# Tuning a nanobody against a bacterial CHP02436-containing protein

The surface this nanobody covered on its target, a bacterial CHP02436-containing protein, had three parts: a hydrophobic patch near the N-terminus, one face of a helix near the C-terminus, and a short loop with its flanking helix ends.

Target sequence: MTPPFDICDRAFQFSIRVVKLCSFLHKISGVAREISKQLIRSGTSIGANVEESRAAQSPADFIHKLEIALKEARETRYWLKLIVATAIVPERRLLSLLSEINELMNIIAAIIIKSKQNRTKPF

Starting nanobody: QLQLVESGGGLVQAGGSLRLSCTASGSILLQGWFRQGPGKEREFVAYIILLNGSTYYADSVKGRFTISRDNAKNTLYLQMNSLKSEDTAVYYCAAAQISGYRLYRVWGKGTRVTVSS

Structure prediction before any mutation:
């Protein structure tokens, strides 16, 4: 059970699911294997950058790390959509991952926007 | 300090309805409900992202529970319909807040909901 407000753990659990999916894709075909190489890099980078944001040295660094995580999340969603669109994996098998990546993107975007708003307020 | 004040719990018959409220005392970005039934681990119920109003529900409550916010009152609601004995739990409000460049999570004290047959 992953609490929706523990974004770091939640992104880590997503990374685990991406690794498992990519292991499956590796066994299907050469095309699936090539897509899996892109997917594993982008999909695990989300959590890595969220983790890095927890060690941020400044508000600007925090926002920057999360902006990278959001960029990686958008790329990850693209690869998942591509896998579905090309029928490499049936959509029903990826609904949970697609739902989770959309949710992570919304949360990360909300954190970024709120953090930017906090920076513009007087001390 | 962010504080969450819950209300609305009580005893209700199966098939009935209750509405839970949670008022936040500060600026937040996420707010939601969790619950812990007898002898069970705390589980997610529903949450809302304040930025865009997106709502998310656990499968076990979809179609029966509705989460909403009154932004002017900084208050979260959980409308619980078609209640079942399995919904018996202590319901906890939770919120996420950014302070400095850290993300913090705060819990309310909980409100008990008992569904009798």
């Amino acid at each position: 059970m992953t609490p929706p407000f523990d974004i770091c753990d939640r992104a880590f659990q997503f990374s685990i699911r991406v690794v498992k999916l990519c292991s499956f894709l590796h066994k299907i075909s050469g095309v699936a294997r090539e897509i899996s190489k892109q997917l594993i890099r982008s999909g695990t980078s989300i959590g890595a950058n969220v983790e890095e944001s927890r060690a941020a040295q400044s508000p600007a660094d925090f926002i920057h790390k999360l902006e990278i995580a959001l960029k990686e999340a958008r790329e990850t969603r693209y690869w998942l959509k591509l896998i579905v669109a090309t029928a490499i994996v049936p959509e029903r098998r990826l609904l949970s991952l697609l739902s989770e990546i959309n949710e992570l993107m919304n949360i990360i975007a909300a954190i970024i926007i709120k953090s930017k708003q906090n920076r513009t307020k007087p001390f | 300090q962010l504080q969450l004040v819950e209300s609305g719990g009580g005893l209700v018959q199966a098939g009935g309805s209750l509405r839970l409220s949670c008022t936040a005392s500060g600026s937040i970005l996420l707010q939601g409900w969790f619950r812990q039934g007898p002898g069970k681990e705390r589980e997610f119920v529903a949450y809302i992202i304040l930025l865009n109003g997106s709502t998310y529900y656990a499968d076990s409550v979809k179609g029966r529970f509705t989460i909403s916010r009154d932004n002017a009152k900084n208050t979260l609601y959980l409308q619980m319909n078609s209640l079942k004995s399995e919904d018996t739990a202590v319901y906890y409000c939770a919120a996420a807040q950014i302070s400095g460049y850290r993300l913090y999570r705060v819990w309310g004290k909980g409100t008990r909901v008992t569904v009798s047959s």

Numbering runs sequentially along each chain, without an antibody scheme. Every structure and effect here was computed, and none had experimental confirmation.

## Step 1: L30I and Y101F

With L30I and Y101F, predicted binding held steady. Binder Ile30 kept target Phe5 and added Ile107. Binder Phe101, like the tyrosine, lay against the target's loop region from Ala56 to Phe62, suggesting that the hydroxyl was dispensable. Neither swap was kept.

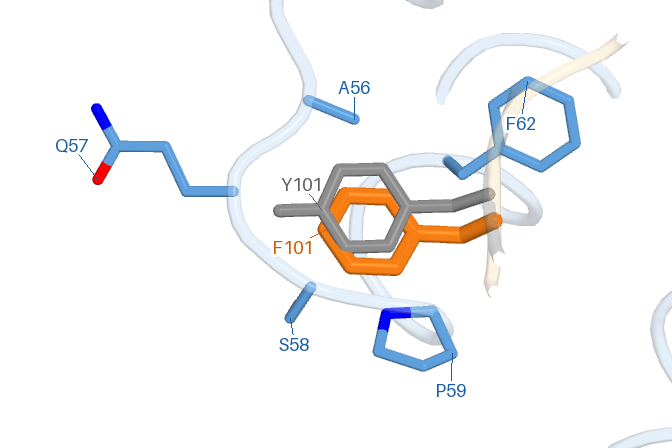
Y101F, with the old side chain gray, the new one orange, and target Ala56, Gln57, Ser58, Pro59 and Phe62 blue. The close-ups each come from a single predicted structure, whose polar contacts are dashed; the description keeps to bonds found in a majority of the models.

## Step 2: L30I and Q31Y

Edited by L30I and Q31Y, the binder was predicted to bind far less strongly. Its Ile30 again reached target Phe5 and Ile107. Binder Gln31 had grazed target Phe5, whereas Tyr31 found no stable partner, and binder Tyr47 stopped packing against target Glu103. Given step 1, the bulky new tyrosine was the likelier cause, though it wasn't tested alone. Both swaps were dropped.

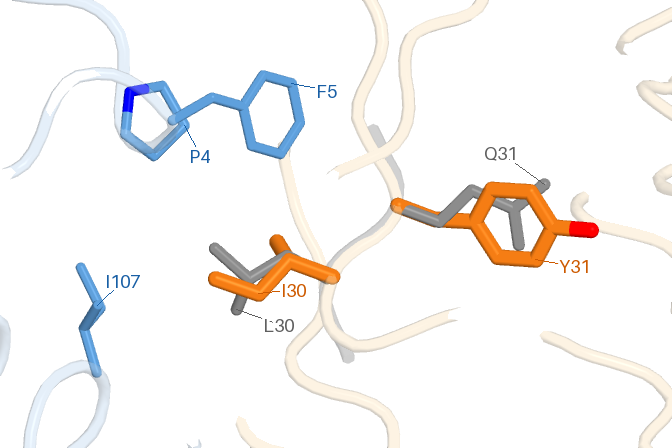
L30I and Q31Y beside target Pro4, Phe5 and Ile107.

## Step 3: Y101D and L103G

The modelled complex with Y101D and L103G bound far less tightly than the best design so far. Binder Tyr101 had covered the target's loop, and Leu103 had brushed target Phe5, Ile7 and Ile111. The variant couldn't be placed reliably and was discarded. Trading a ring for a charge may have hurt, as may glycine's flexibility.

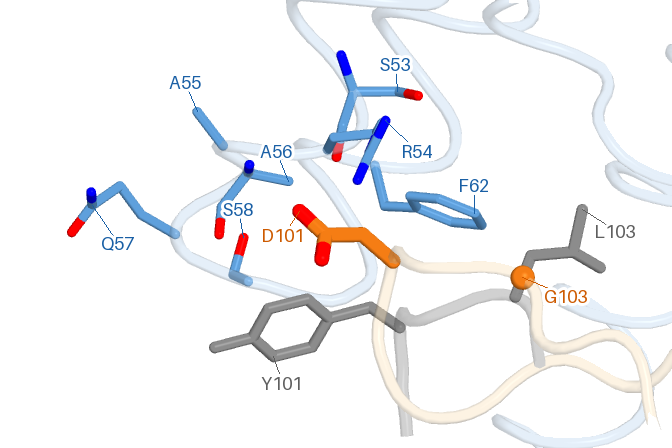
Y101D and L103G, laid onto the earlier pose, near target Ser53 through Ser58 and Phe62.

## Step 4: A96V and Y101L

Put simply, A96V and Y101L left the predicted grip about as before. Binder Val96 pressed on target Phe5, which alanine had only skimmed. Binder Leu101 kept target Ser58, Pro59 and Phe62 but lost Ala56. A gain and a loss may have cancelled, and the starting design stayed.

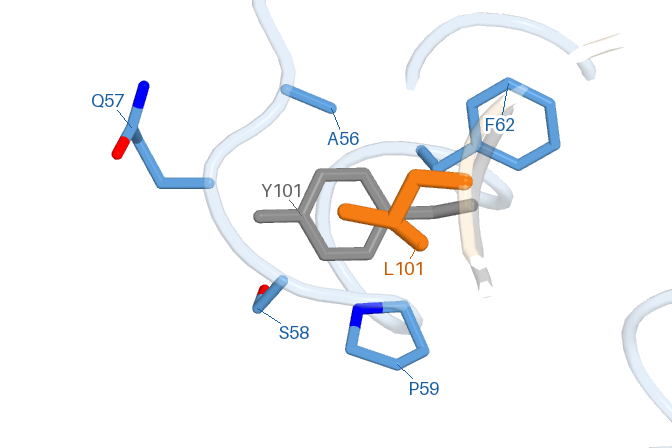
Y101L against target Ala56 through Pro59 and Phe62.

## Step 5: L29V

For L29V, expected binding was stronger than the starting design's. Binder Val29 kept target Ala110 and Ile111 and added Lys114. Binder Ser27 moved its hydrogen bond from target Lys114 to Asn118, binder Ile98 reached target Ser115, and binder Arg102 bonded to the backbone of target Ala56. Perhaps the shorter side chain let the binder settle against the helix. Val29 was carried forward.

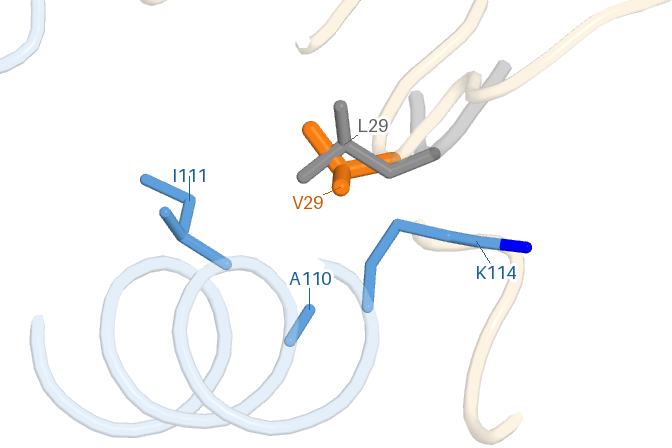
L29V against target Ala110, Ile111 and Lys114.

## Step 6: V29W and Y47N

With V29W and Y47N, predicted binding weakened sharply. Binder Val29 had fitted against the target helix, while Tyr47 had covered target Pro4, Phe5 and Ile107 and hydrogen-bonded to Arg10. No trustworthy pose emerged. Tryptophan may have crowded the helix, or asparagine left the patch uncovered. Neither was kept.

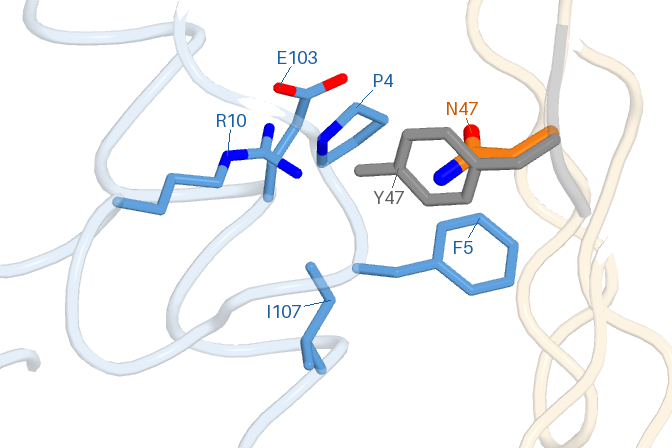
Y47N, laid onto the earlier pose, near target Pro4, Phe5, Arg10, Glu103 and Ile107.

## Step 7: R102W

Once edited by R102W, the binder was expected to bind less strongly. Its Arg102 had hydrogen-bonded to the backbone of target Ala56, while tryptophan merely grazed target Arg54. Contacts shifted elsewhere too, but a long, flexible donor seemed better suited to this loop. Arginine stayed.

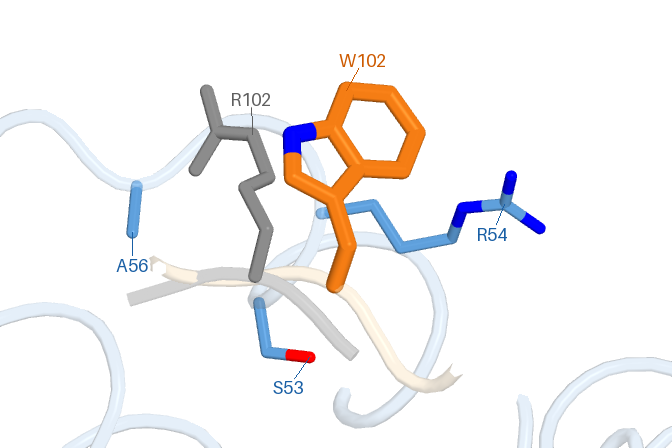
R102W near target Ser53, Arg54 and Ala56.

## Step 8: Y101H

The modelled Y101H complex bound about as tightly as the best design so far. Binder His101 covered the same target residues as tyrosine and added a hydrogen bond to the backbone of target Ala56. Such a bond can simply replace one to water, which may explain the tie. Tyrosine remained.

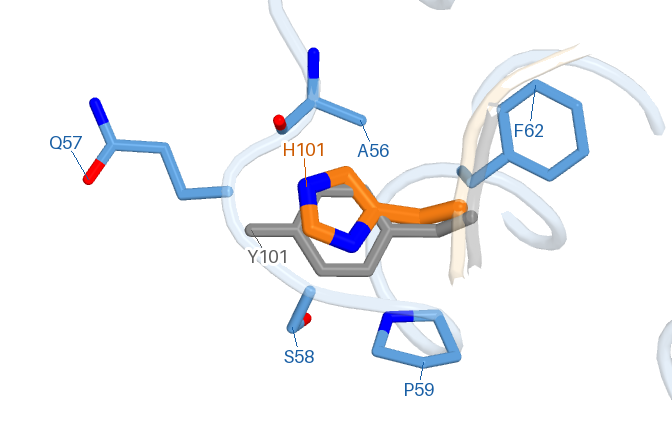
Y101H against target Ala56 through Pro59 and Phe62.

## Step 9: R105I

In short, R105I made the binder stick more tightly in the prediction. Both side chains rested on target Phe5, so the contacts alone didn't explain the gain. Plausibly, a compact hydrocarbon suited that ring's surroundings better than a flexible, charged chain. Ile105 joined Val29 in the best design so far.

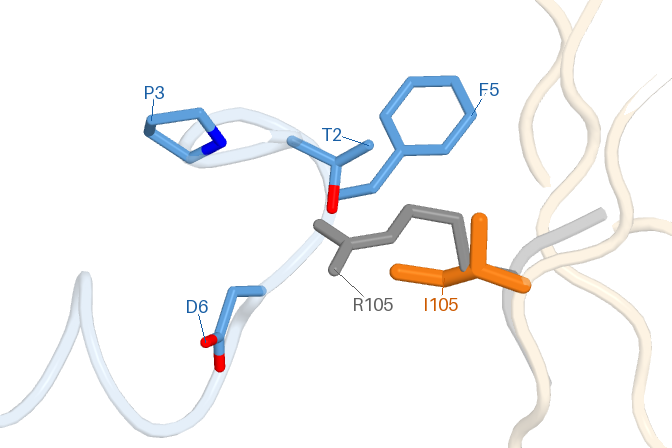
R105I near target Thr2, Pro3, Phe5 and Asp6.

## Step 10: A96L and G100D

For A96L with G100D, expected binding was stronger than that of the best design so far. Binder Ala96 had scarcely reached target Phe5, whereas Leu96 met target Ile7, extending the hydrophobic contact. Binder position 100 had no lasting partner before or after. Binder Tyr101 gained a hydrogen bond to the backbone of target Gln57, and binder Leu103 reached target Phe62. Leucine may have filled a gap, or aspartate may have steadied the binder's loop. Both were carried forward.

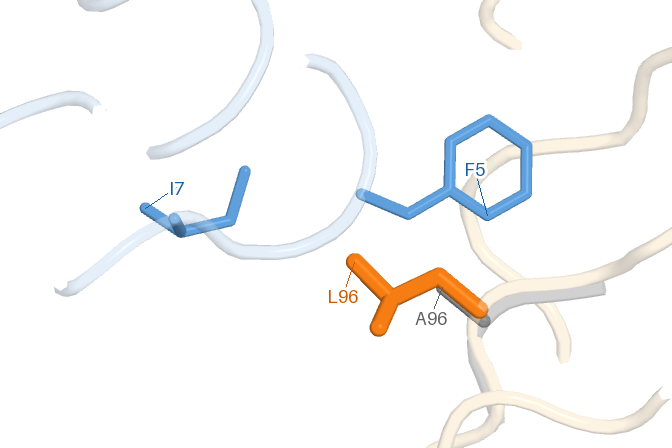
A96L beside target Phe5 and Ile7.

## Step 11: Y101F

With Y101F, computed binding hardly moved. The binder's ring kept all its packing but lost the hydrogen bond to target Gln57, so covering the loop appeared to matter more than bonding to it. The swap wasn't retained.

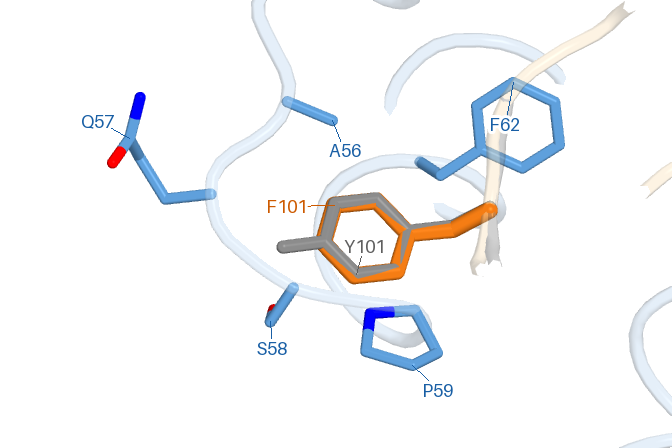
Y101F against target Ala56 through Pro59 and Phe62.

## Step 12: Y56I

Carrying Y56I, the binder was predicted to bind about as strongly. Its Ile56 still leaned on target Glu103 but couldn't make tyrosine's hydrogen bond to target Asn106. That bond apparently contributed little. The design stayed unchanged.

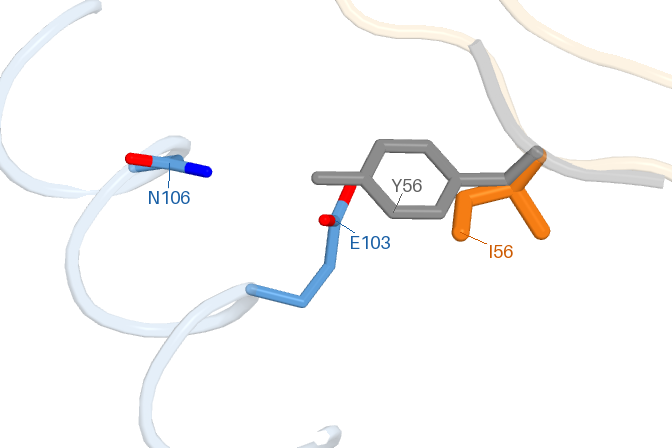
Y56I beside target Glu103 and Asn106.

## Step 13: I49V

The modelled I49V complex held about as tightly as the best design so far. Binder Ile49 had rested on target Asn106, and the shorter valine only skimmed it, along with target Ile107 and Ala110. Close packing seemed optional here. Isoleucine stayed.

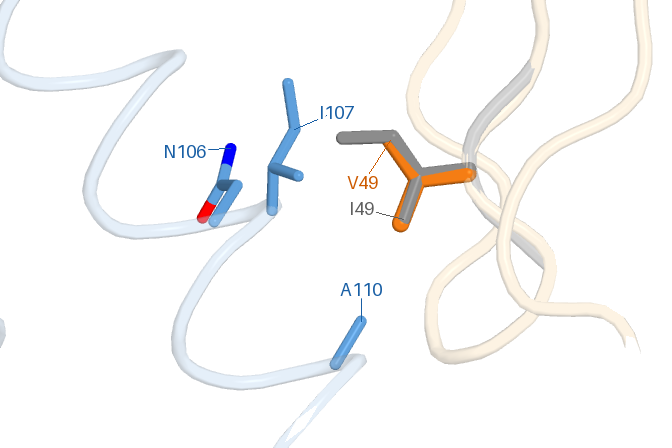
I49V near target Asn106, Ile107 and Ala110.

## Step 14: I98L

Put simply, I98L left the binder predicted to stick much as before. Its Leu98 kept target Lys114 and exchanged target Ile111 for Phe62 and Ser115. This looked like an even trade between isomers, and it wasn't kept.

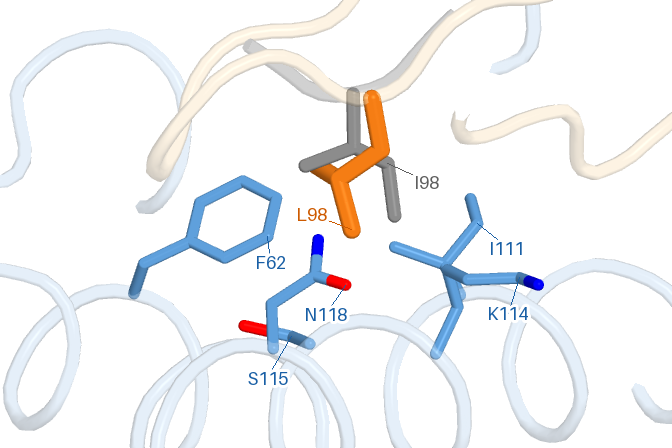
I98L among target Phe62, Ile111, Lys114, Ser115 and Asn118.

## Step 15: Y47D and L51I

For Y47D with L51I, expected binding was weaker than that of the best design so far. Binder Tyr47 had covered target Pro4, Phe5, Glu103 and Ile107, hydrogen-bonding to Arg10 and Glu103. Aspartate formed a salt bridge with target Arg10, but gave up that packing and sat near the like charge of target Glu103. Binder Ile51 kept target Ile113 and lost Ala110. The pair was dropped.

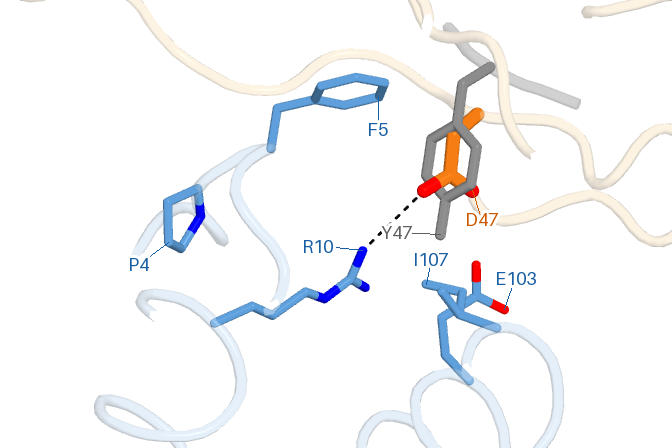
Y47D among target Pro4, Phe5, Arg10, Glu103 and Ile107.

## Step 16: L51I

With L51I alone, predicted binding held steady. Binder Ile51 touched target Ala110 and Ile113, as leucine had. That pointed to Y47D as the trouble in step 15, where a salt bridge apparently couldn't repay lost packing and nearby repulsion. Leucine remained.

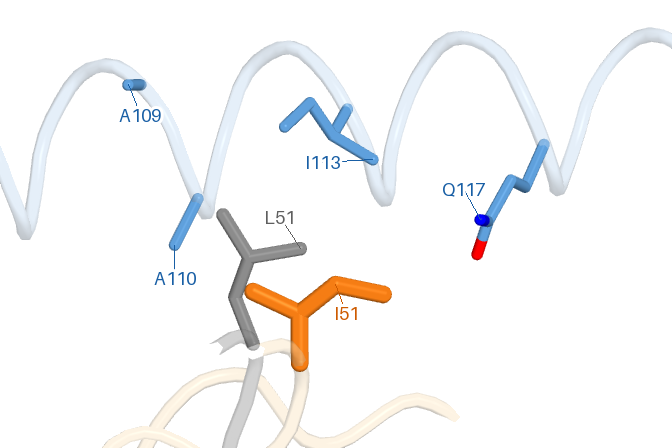
L51I near target Ala109, Ala110, Ile113 and Gln117.

## Step 17: L103W and I105L

Edited by L103W and I105L, the binder was expected to bind about as strongly. Its Trp103 kept target Phe62 and Ile111, added Ile7, Cys8, Val50, Arg54 and Leu66, and bonded through its backbone to target Arg54. Binder Leu105 stayed on target Phe5. However, binder Tyr56 and Tyr101 lost their hydrogen bonds. The contacts didn't clearly explain why so much extra packing brought no gain. Neither swap was kept.

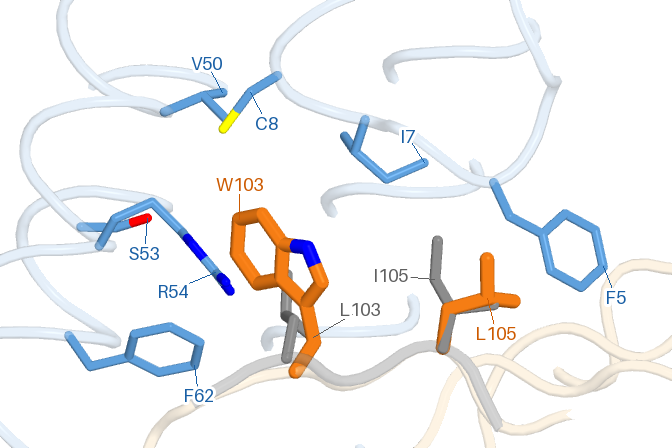
L103W and I105L among target Phe5, Ile7, Cys8, Val50, Arg54 and Phe62.

## Step 18: S27N and Y101W

The modelled complex with S27N and Y101W bound about as tightly as the best design so far. Binder Asn27 preserved the hydrogen bond to target Asn118 and added contact with Lys114. Binder Trp101 covered the same loop, bonding to the backbone of target Ala56 instead of Gln57. Both seemed to do their predecessors' jobs, and neither was retained.

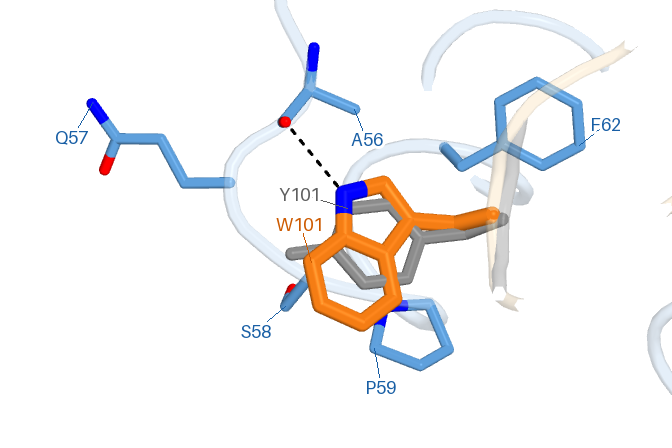
Y101W against target Ala56 through Pro59 and Phe62.

## What this target wants

The overall best design carried L29V, A96L, G100D and R105I. It had a confidently modelled interface and was predicted to bind far better than the start.

Final nanobody: QLQLVESGGGLVQAGGSLRLSCTASGSIVLQGWFRQGPGKEREFVAYIILLNGSTYYADSVKGRFTISRDNAKNTLYLQMNSLKSEDTAVYYCAALQISDYRLYIVWGKGTRVTVSS

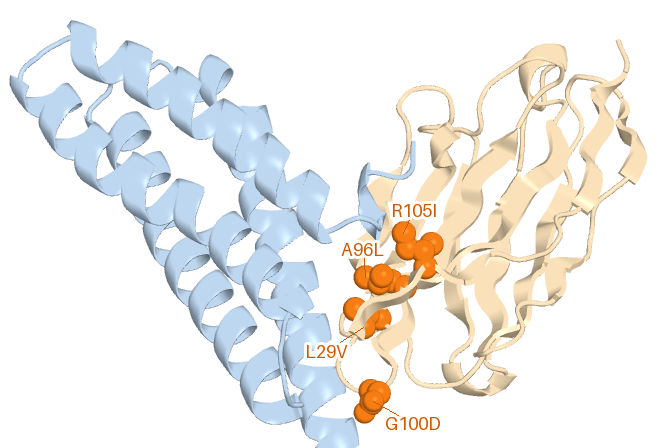
The final complex, with the target pale blue, the binder pale orange, and side chains that differ from the start as orange spheres.

The predictions favored hydrophobic cover over target Pro4, Phe5 and Ile7, supplied by binder Leu30, Phe34, Phe44, Leu96 and Ile105. Binder Tyr47 suited the patch's border, where it could both pack and hydrogen-bond to target Arg10 and Glu103. Against the helix, they favored compact valine at binder position 29 and accepted similar aliphatic side chains at 49, 51 and 98.

At the target's loop, they accepted several kinds of ring at binder position 101, or leucine alongside A96V, and preferred arginine to tryptophan at 102. They disfavored variants with a small polar residue at binder position 47, with great bulk at 29 or 31, or with Asp101 plus Gly103, although each of those warnings came from paired swaps.